# Editing an antibody Fv against a Bacillales thioredoxin

Target, thioredoxin from Bacillales: MKELQENELESIKDDVYLLYLYTPFCGTCQLAAKMLSVAEEMLPGVAFYKNNVNYSPVFAKAFQIESVPCFLLFKDGKLVEKGYAFRSVSYLYELIKQKTSETSSM

Starting Fv: VH: EVQLVQSGAEVKKPGESLKISCKGSGYTFTSSMIGWVRQMPGKGLEWMGDIQIFISKTYYSEKFKVQVTISADKSISTAYLQWSSLKASDTAMYYCAREDGIAYRPYDYWGQGTLVTVSS VL: DIVMTQTPLSLSVTPGQPASISCRSSQSLQSNYGRNDLHWYLQKPGQSPQLLIYEVSKRFEGVPDRFSGSGSGTDFTLKISRVEAEDVGVYYCMQDVQRPPTFGQGTKVEIK

Here is the predicted structure of the unmutated complex.
């Protein structure tokens, strides 16, 4: 996952992306990051970014980030998921795929 | 209290430029989206475009894409709708509306409207 | 673009009687995140539109419980169980499942 600084969060051009929010001394964040790295390899159509929330206070206030680990999932400029529960790689893969897929043709 | 306050009514001639504003207060402006909606006299509502404020990413209706520019100034919590050259057919009421970027509530608050009159 | 069709375009209702407005979409509004993104707005005379119902059936804050929404897929309904004088205006459905979001033509509700 590519690290972004707070000022880079304002210029993300991808239509579909996940933003992972963490701090360096968060034990559960280390596990969350590993799960997201595997999900990233499985979802090449989704850009994955990470941000150390200690250095992004403006962003954290604006998006009401209450704890870490946290992920934000954006599609076409809209926040489609804000999650604090990571559970498993399978869970993350299916959730991200479901939330970012095109509307069913059926 | 969430408020969207728009700039005042405008009387313009064809060919003139115009920039109207929408100022948000009482909420976190930068995590929201602002949409612009046209209502021609006696007609329904037409979506013109929107902006995701934090990343300054704009989306346009195909009908309005080359006719208007949507922008924002985060430092003063203000979104803009702008014409480089007005036409008489641009006579309408223009609304801004917000979408809460955290809780999904599409266009839950609207500005009071800006009446634009374009006549020779 | 998704076309939204409202019926009727005009309603004249005796106070205290129910009213029902239909909204039909040209394609399914089932979003990939599990909700039908269909919303209802009221524009009272001389006022801006106001949100009544979002996500088919959820009432916005301060909206009386006499307003209810239902439907799925392509067919949606707004019901007012007992119309009051303050309910007059033009009602719009709107889809937000994809850009551009689109509105129905509007249904004018009057008291007779």
């Amino acid at each position: 996952m590519k690290e972004l600084q707070e000022n880079e969060l304002e210029s993300i051009k991808d239509d579909v992306y996940l933003l992972y929010l963490y701090t360096p001394f968060c034990g559960t964040c280390q596990l969350a990051a590993k799960m997201l790295s595997v999900a990233e390899e499985m979802l090449p159509g989704v850009a994955f970014y990470k941000n150390n929330v200690n250095y992004s206070p403006v962003f954290a206030k604006a998006f009401q980030i209450e704890s870490v680990p946290c992920f934000l999932l954006f599609k076409d400029g809209k926040l489609v998921e804000k999650g604090y529960a990571f559970r498993s790689v399978s869970y993350l893969y299916e959730l991200i795929k479901q939330k970012t897929s095109e509307t069913s043709s059926m | 209290e969430v408020q969207l306050v728009q700039s005042g009514a405008e009387v313009k001639k064809p060919g003139e430029s115009l920039k109207i504003s929408c100022k948000g207060s009482g909420y976190t402006f930068t995590s929201s989206m602002i949409g612009w909606v046209r209502q021609m006299p006696g007609k329904g509502l037409e979506w013109m475009g929107d902006i995701q404020i934090f990343i300054s990413k704009t989306y346009y209706s195909e009908k309005f894409k080359v006719q208007v520019t949507i922008s924002a100034d985060k430092s003063i919590s203000t979104a803009y709708l702008q014409w480089s050259s007005l036409k008489a057919s641009d006579t309408a009421m223009y609304y801004c509306a917000r979408e809460d970027g955290i809780a999904y509530r599409p266009y839950d608050y609207w500005g009071q409207g800006t009446l634009v009159t374009v006549s020779s | 673009d998704i076309v939204m069709t409202q019926t009727p375009l005009s309603l004249s209702v005796t106070p205290g009687q129910p009213a029902s407005i239909s909204c039909r979409s040209s394609q399914s509004l089932q979003s990939n995140y599990g909700r039908n993104d269909l919303h209802w707005y009221l524009q009272k005379p001389g006022q801006s539109p106001q949100l009544l119902i979002y996500e088919v059936s959820k009432r916005f804050e301060g909206v009386p419980d006499r307003f209810s929404g239902s439907g799925s897929g392509t067919d949606f309904t707004l019901k007012i169980s007992r119309v009051e004088a303050e309910d007059v205006g033009v009602y719009y459905c709107m889809q937000d499942v994809q850009r551009p979001p689109t509105f129905g033509q509007g249904t004018k509700v009057e008291i007779k």

The site combined a patch around target Leu9, Phe59 and Phe63, an edge running from Asp76 to Lys78, and the C-terminal stretch from Gln98 onward. VH covered the patch, VL met the C-terminal stretch, and both reached the edge. Nothing was tested in an assay, so all structures and effects on binding here are a model's predictions.

Binder residues are marked VH or VL and numbered sequentially along each chain. Each variant was built on and compared with the template, meaning the best design up to that point.

## CDR-H2 and the CDR1 loops

The first edit, VH I55T, replaced an isoleucine that rested against target Glu10. Predicted binding was improved, and this variant became the template. Threonine kept that contact, while VH Glu99 gained packing against target Lys78. A smaller, more polar side chain with the same β-branching may have suited the acidic neighbour better.

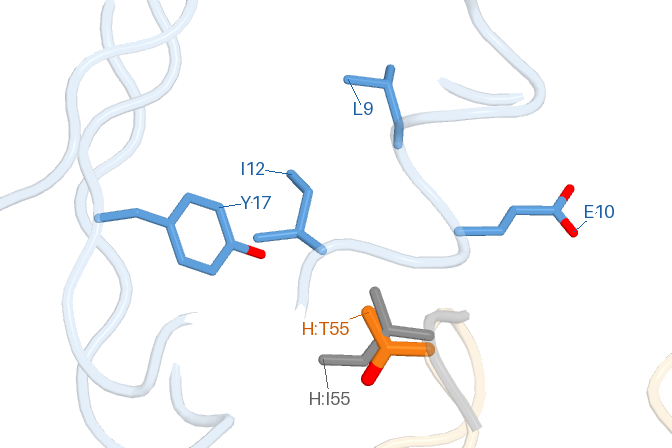
VH I55T beside target Leu9, Glu10, Ile12 and Tyr17, with the old side chain gray, the new one orange and target residues blue. Only one of the repeated predictions is pictured each time, with dashes for its possible hydrogen bonds; some don't hold up in repeat predictions, and the text doesn't count them.

VL N32I changed an asparagine that grazed target Gln98, Ser101 and Glu102. Predicted affinity decreased. Isoleucine lay against target Gln98, but a side chain unable to hydrogen-bond was probably a poor match for this polar stretch.

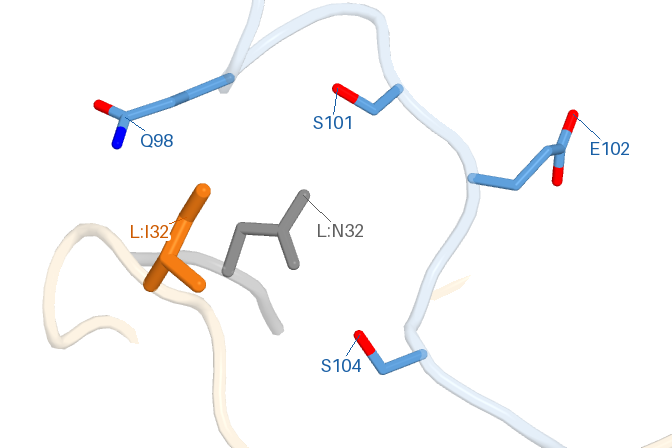
VL N32I with target Gln98, Ser101, Glu102 and Ser104.

VH Y59S removed a tyrosine that lay across target Asp76 and Gly77 and hydrogen-bonded to their backbone. The modelled interaction got much weaker. Serine only brushed target Asp76, and VL Arg99 lost its bond to that residue's backbone, although VH Lys57 gained contact there. Serine's hydroxyl presumably could not reach as far as tyrosine's.

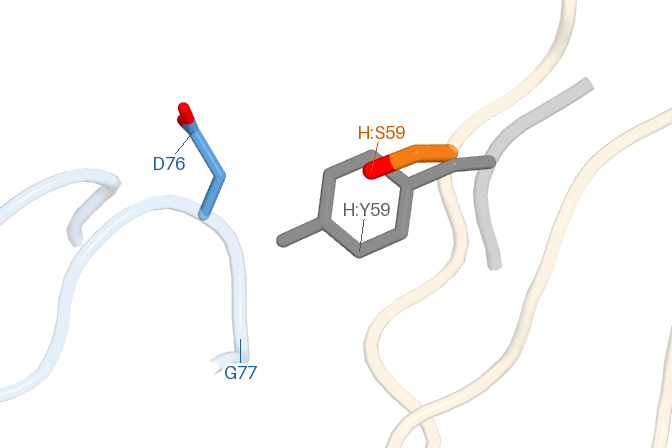
VH Y59S with target Asp76 and Gly77.

VH S31V and VH Q52M came together. VH Ser31 had touched target Ala62 and Phe63 and hydrogen-bonded to the alanine's backbone, while VH Gln52 sat against target Gly77. This variant was expected to be a far weaker binder. It could not be placed reliably on the target. Valine lacks serine's hydroxyl, but either edit could have been responsible.

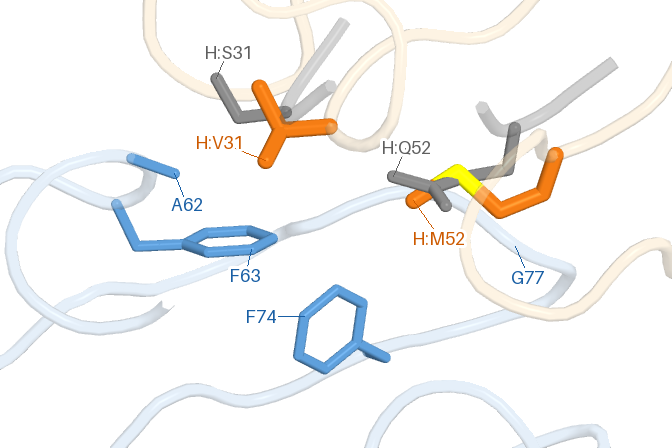
VH S31V and Q52M with target Ala62, Phe63, Phe74 and Gly77.

VH T55N exchanged the threonine against target Glu10 for another small polar residue. Predicted binding was sharply reduced, and no dependable arrangement of the complex emerged. Polarity alone was apparently insufficient, and the β-branched shape of threonine and isoleucine may have mattered.

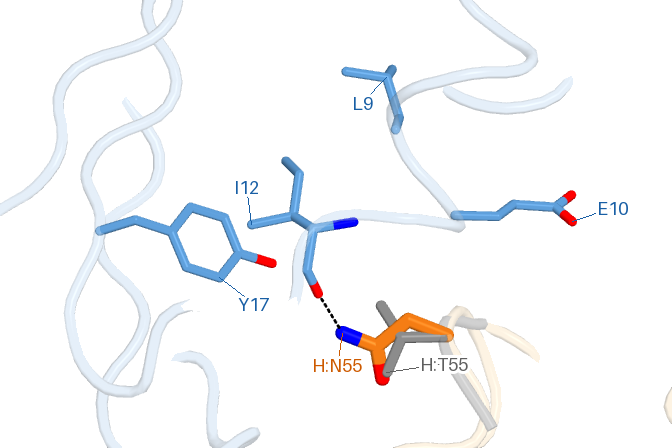
VH T55N with target Leu9, Glu10, Ile12 and Tyr17.

## CDR-L1 and the target's Asp76–Gly77 loop

VL Q30L was paired with VL Y33S. The glutamine had no consistent target contact, whereas the tyrosine leaned on target Gln98 and Lys99. Predicted affinity increased, and both edits joined the template. VL Leu30 grazed target Thr103, VL Ser33 touched target Lys99, and VL Asn32 gained hydrogen bonds to the backbone of target Gln98 and Ser101. The loop may have settled more favorably, though neither edit was tried alone.

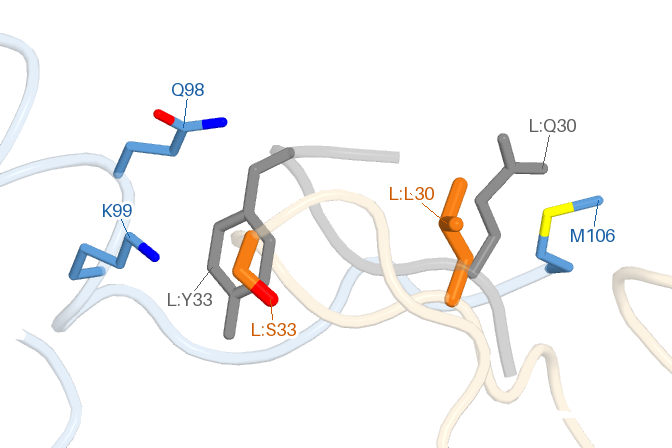
VL Q30L and Y33S with target Gln98, Lys99 and Met106.

The next variant combined VH S31V with VH Y59K, replacing the serine bonded to target Ala62 and the tyrosine bonded to target Asp76 and Gly77. The modelled interaction became far weaker. With no trustworthy placement of the Fv, losing these backbone hydrogen bonds was only a plausible explanation, and the edits' shares could not be separated.

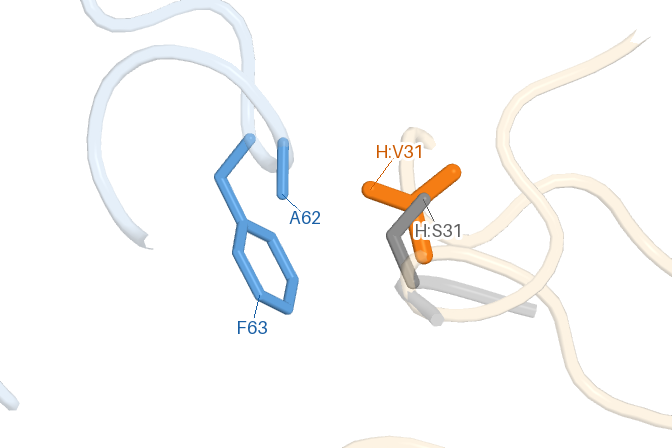
VH S31V with target Ala62 and Phe63.

VH Y59G removed the whole side chain that covered target Asp76 and Gly77. Predicted binding was reduced. Glycine made no lasting contact, though VH Met33 and Lys57 picked up packing on that loop. VL Arg99 and Asn32 lost hydrogen bonds to the target backbone, suggesting that the tyrosine helped seat both chains.

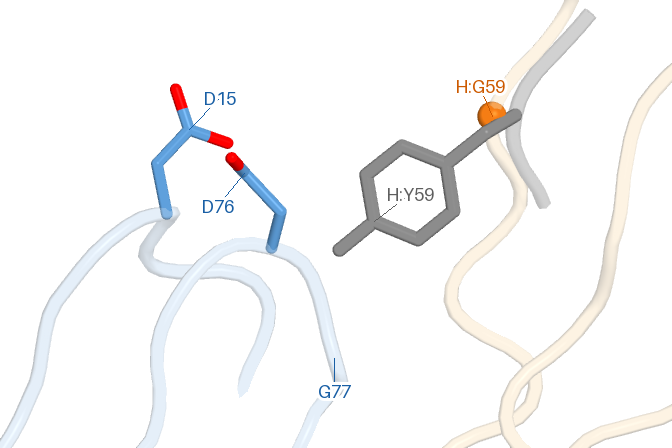
VH Y59G with target Asp15, Asp76 and Gly77.

VL S31R put a positive charge where serine had no regular target partner. Predicted binding was essentially unchanged, so the template kept serine. Arginine formed a salt bridge with target Glu102, but VL Asn32 lost a hydrogen bond to target Gln98 and VL Ser33 left target Lys99. The gain and losses may have cancelled.

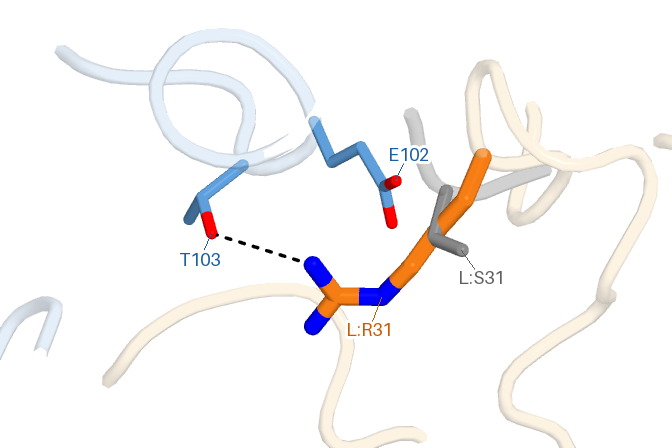
VL S31R with target Glu102 and Thr103.

VL N32S shortened the asparagine that now touched target Gln98 and bonded to the backbone there and at target Ser101. Predicted affinity stayed about level, and the edit was not kept. Serine preserved the hydrogen bonding to target Gln98 but not Ser101, while VH Lys57 gained a bond to the backbone of target Asp14. Given isoleucine's result on an earlier template, this position seemed to prefer small polar residues.

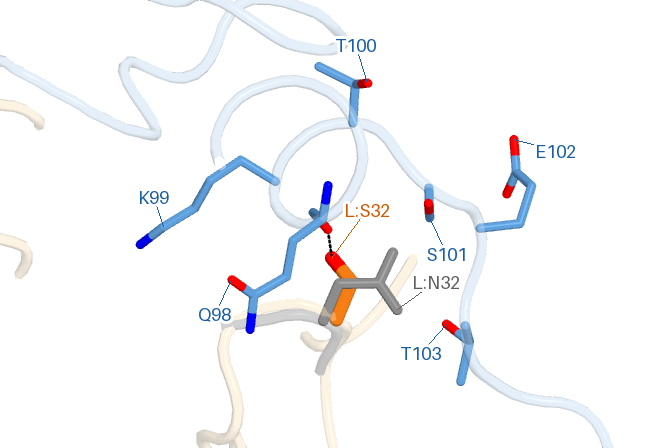
VL N32S with target Gln98 through Thr103.

## Around target Lys78 and the flanking loops

VH M33S replaced a methionine lying against target Lys78. Predicted affinity decreased steeply. Serine only skimmed target Gly77, and VL Asn32 lost a hydrogen bond to target Gln98. Methionine's bulk may have filled space or supported nearby binder loops in a way serine could not.

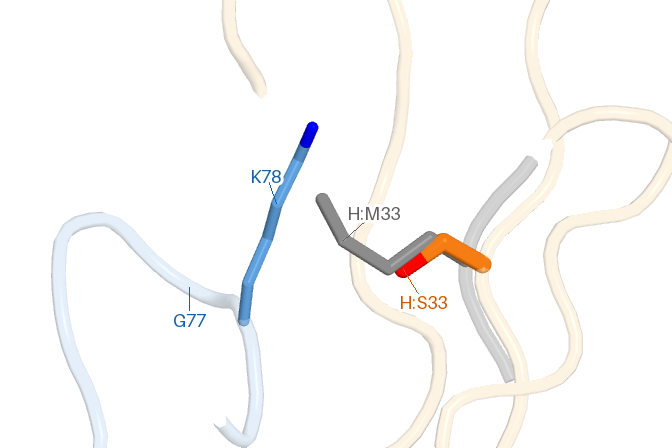
VH M33S with target Gly77 and Lys78.

VL S31G removed a side chain with no persistent target contact. The modelled interaction was about as strong as before, and the template stood. Glycine also stayed clear of the target. VL Asn32 lost its bond to target Ser101 and VL Ser33 its contact with target Lys99, which suggested that those contacts contributed little.

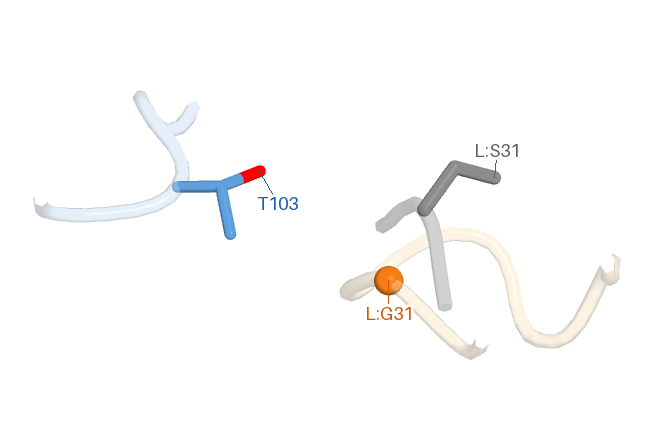
VL S31G with target Thr103.

VH Y59L put an aliphatic side chain in place of the tyrosine that covered and hydrogen-bonded to target Asp76 and Gly77. Predicted binding was greatly reduced. Leucine found no lasting partner, and the Fv shifted on the target. VH Lys57 and Tyr104 gained bonds to the backbone of target Asp14 and Lys82, respectively, but VL Asn32 and Ser33 lost contacts, and VL Arg35 came near the similarly charged target Lys99. Hydrophobic bulk apparently could not substitute for the ring and its hydroxyl.

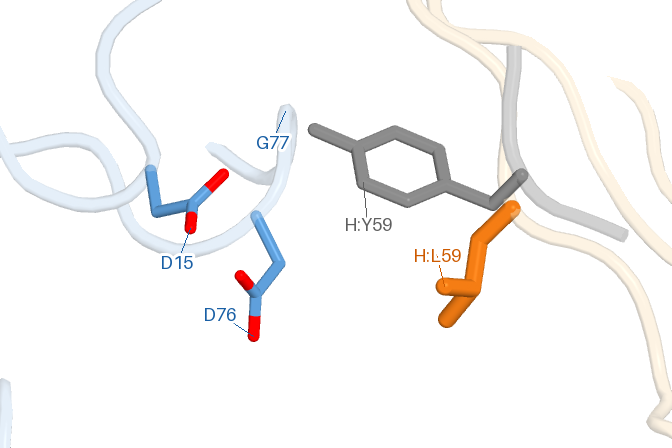
VH Y59L with target Asp15, Asp76 and Gly77.

VL P101Y changed a CDR-L3 proline that had no stable contact with the target. The variant was expected to be a stronger binder and became the template. Tyrosine hydrogen-bonded to target Lys78, while VH Met33 lost its packing on that lysine. The ring probably carried a hydroxyl far enough to reach the lysine's amino group, outweighing the lost contact.

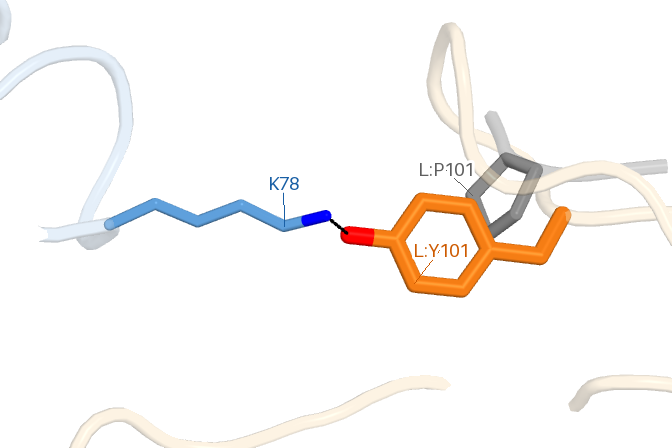
VL P101Y with target Lys78.

VH T55Y swapped the threonine resting on target Glu10 for a large aromatic residue. The modelled interaction got far weaker. Tyrosine lay against target Leu9, Glu10 and Phe74 and hydrogen-bonded to target Tyr17, so the contacts did not explain the loss. Like asparagine, it lacked the β-branching that may have suited this position.

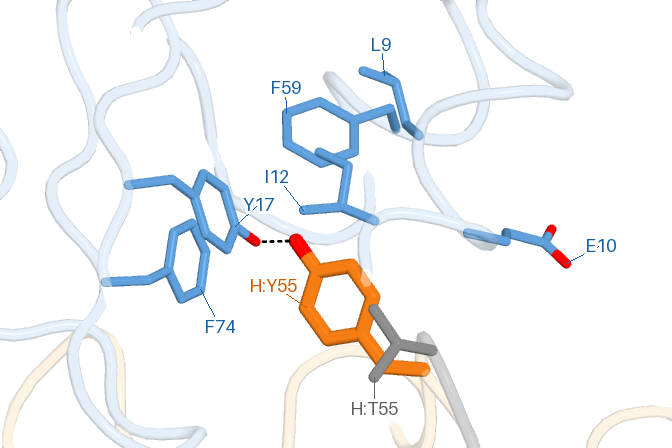
VH T55Y with target Leu9, Glu10, Ile12, Tyr17, Phe59 and Phe74.

## The whole interface

The best design carried VH I55T with VL Q30L, Y33S and P101Y. It was expected to be a much stronger binder than the starting Fv, with moderate confidence in the predicted interface.

Final Fv: VH: EVQLVQSGAEVKKPGESLKISCKGSGYTFTSSMIGWVRQMPGKGLEWMGDIQIFTSKTYYSEKFKVQVTISADKSISTAYLQWSSLKASDTAMYYCAREDGIAYRPYDYWGQGTLVTVSS VL: DIVMTQTPLSLSVTPGQPASISCRSSQSLLSNSGRNDLHWYLQKPGQSPQLLIYEVSKRFEGVPDRFSGSGSGTDFTLKISRVEAEDVGVYYCMQDVQRPYTFGQGTKVEIK

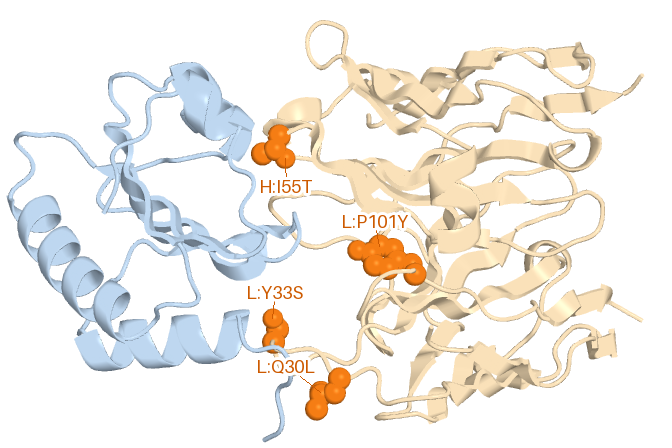
The final complex, with the target pale blue, the binder pale orange and side chains that differ from the start as orange spheres.

The predictions favored tyrosine at VH 59 against the target's Asp76–Gly77 backbone, a small β-branched threonine at VH 55 beside target Glu10, and methionine's bulk at VH 33. Target Lys78 was best met by the acidic VH Glu99 and VL Asp96 together with a hydrogen bond from VL Tyr101. The best design also kept VH Phe54 on the hydrophobic patch and VH Lys57 and Lys74 paired with target Asp15 and Glu10, though these were never varied. In CDR-L1, the predictions favored a small polar residue at VL 32 and the VL Leu30–Ser33 pair, while VL 31 tolerated arginine or glycine.

They argued against replacing VH Tyr59, shrinking VH Met33 to serine, placing asparagine or tyrosine at VH 55, or putting isoleucine at VL 32. Keeping VH Ser31 and Gln52 also looked safer, although those were only changed alongside another edit.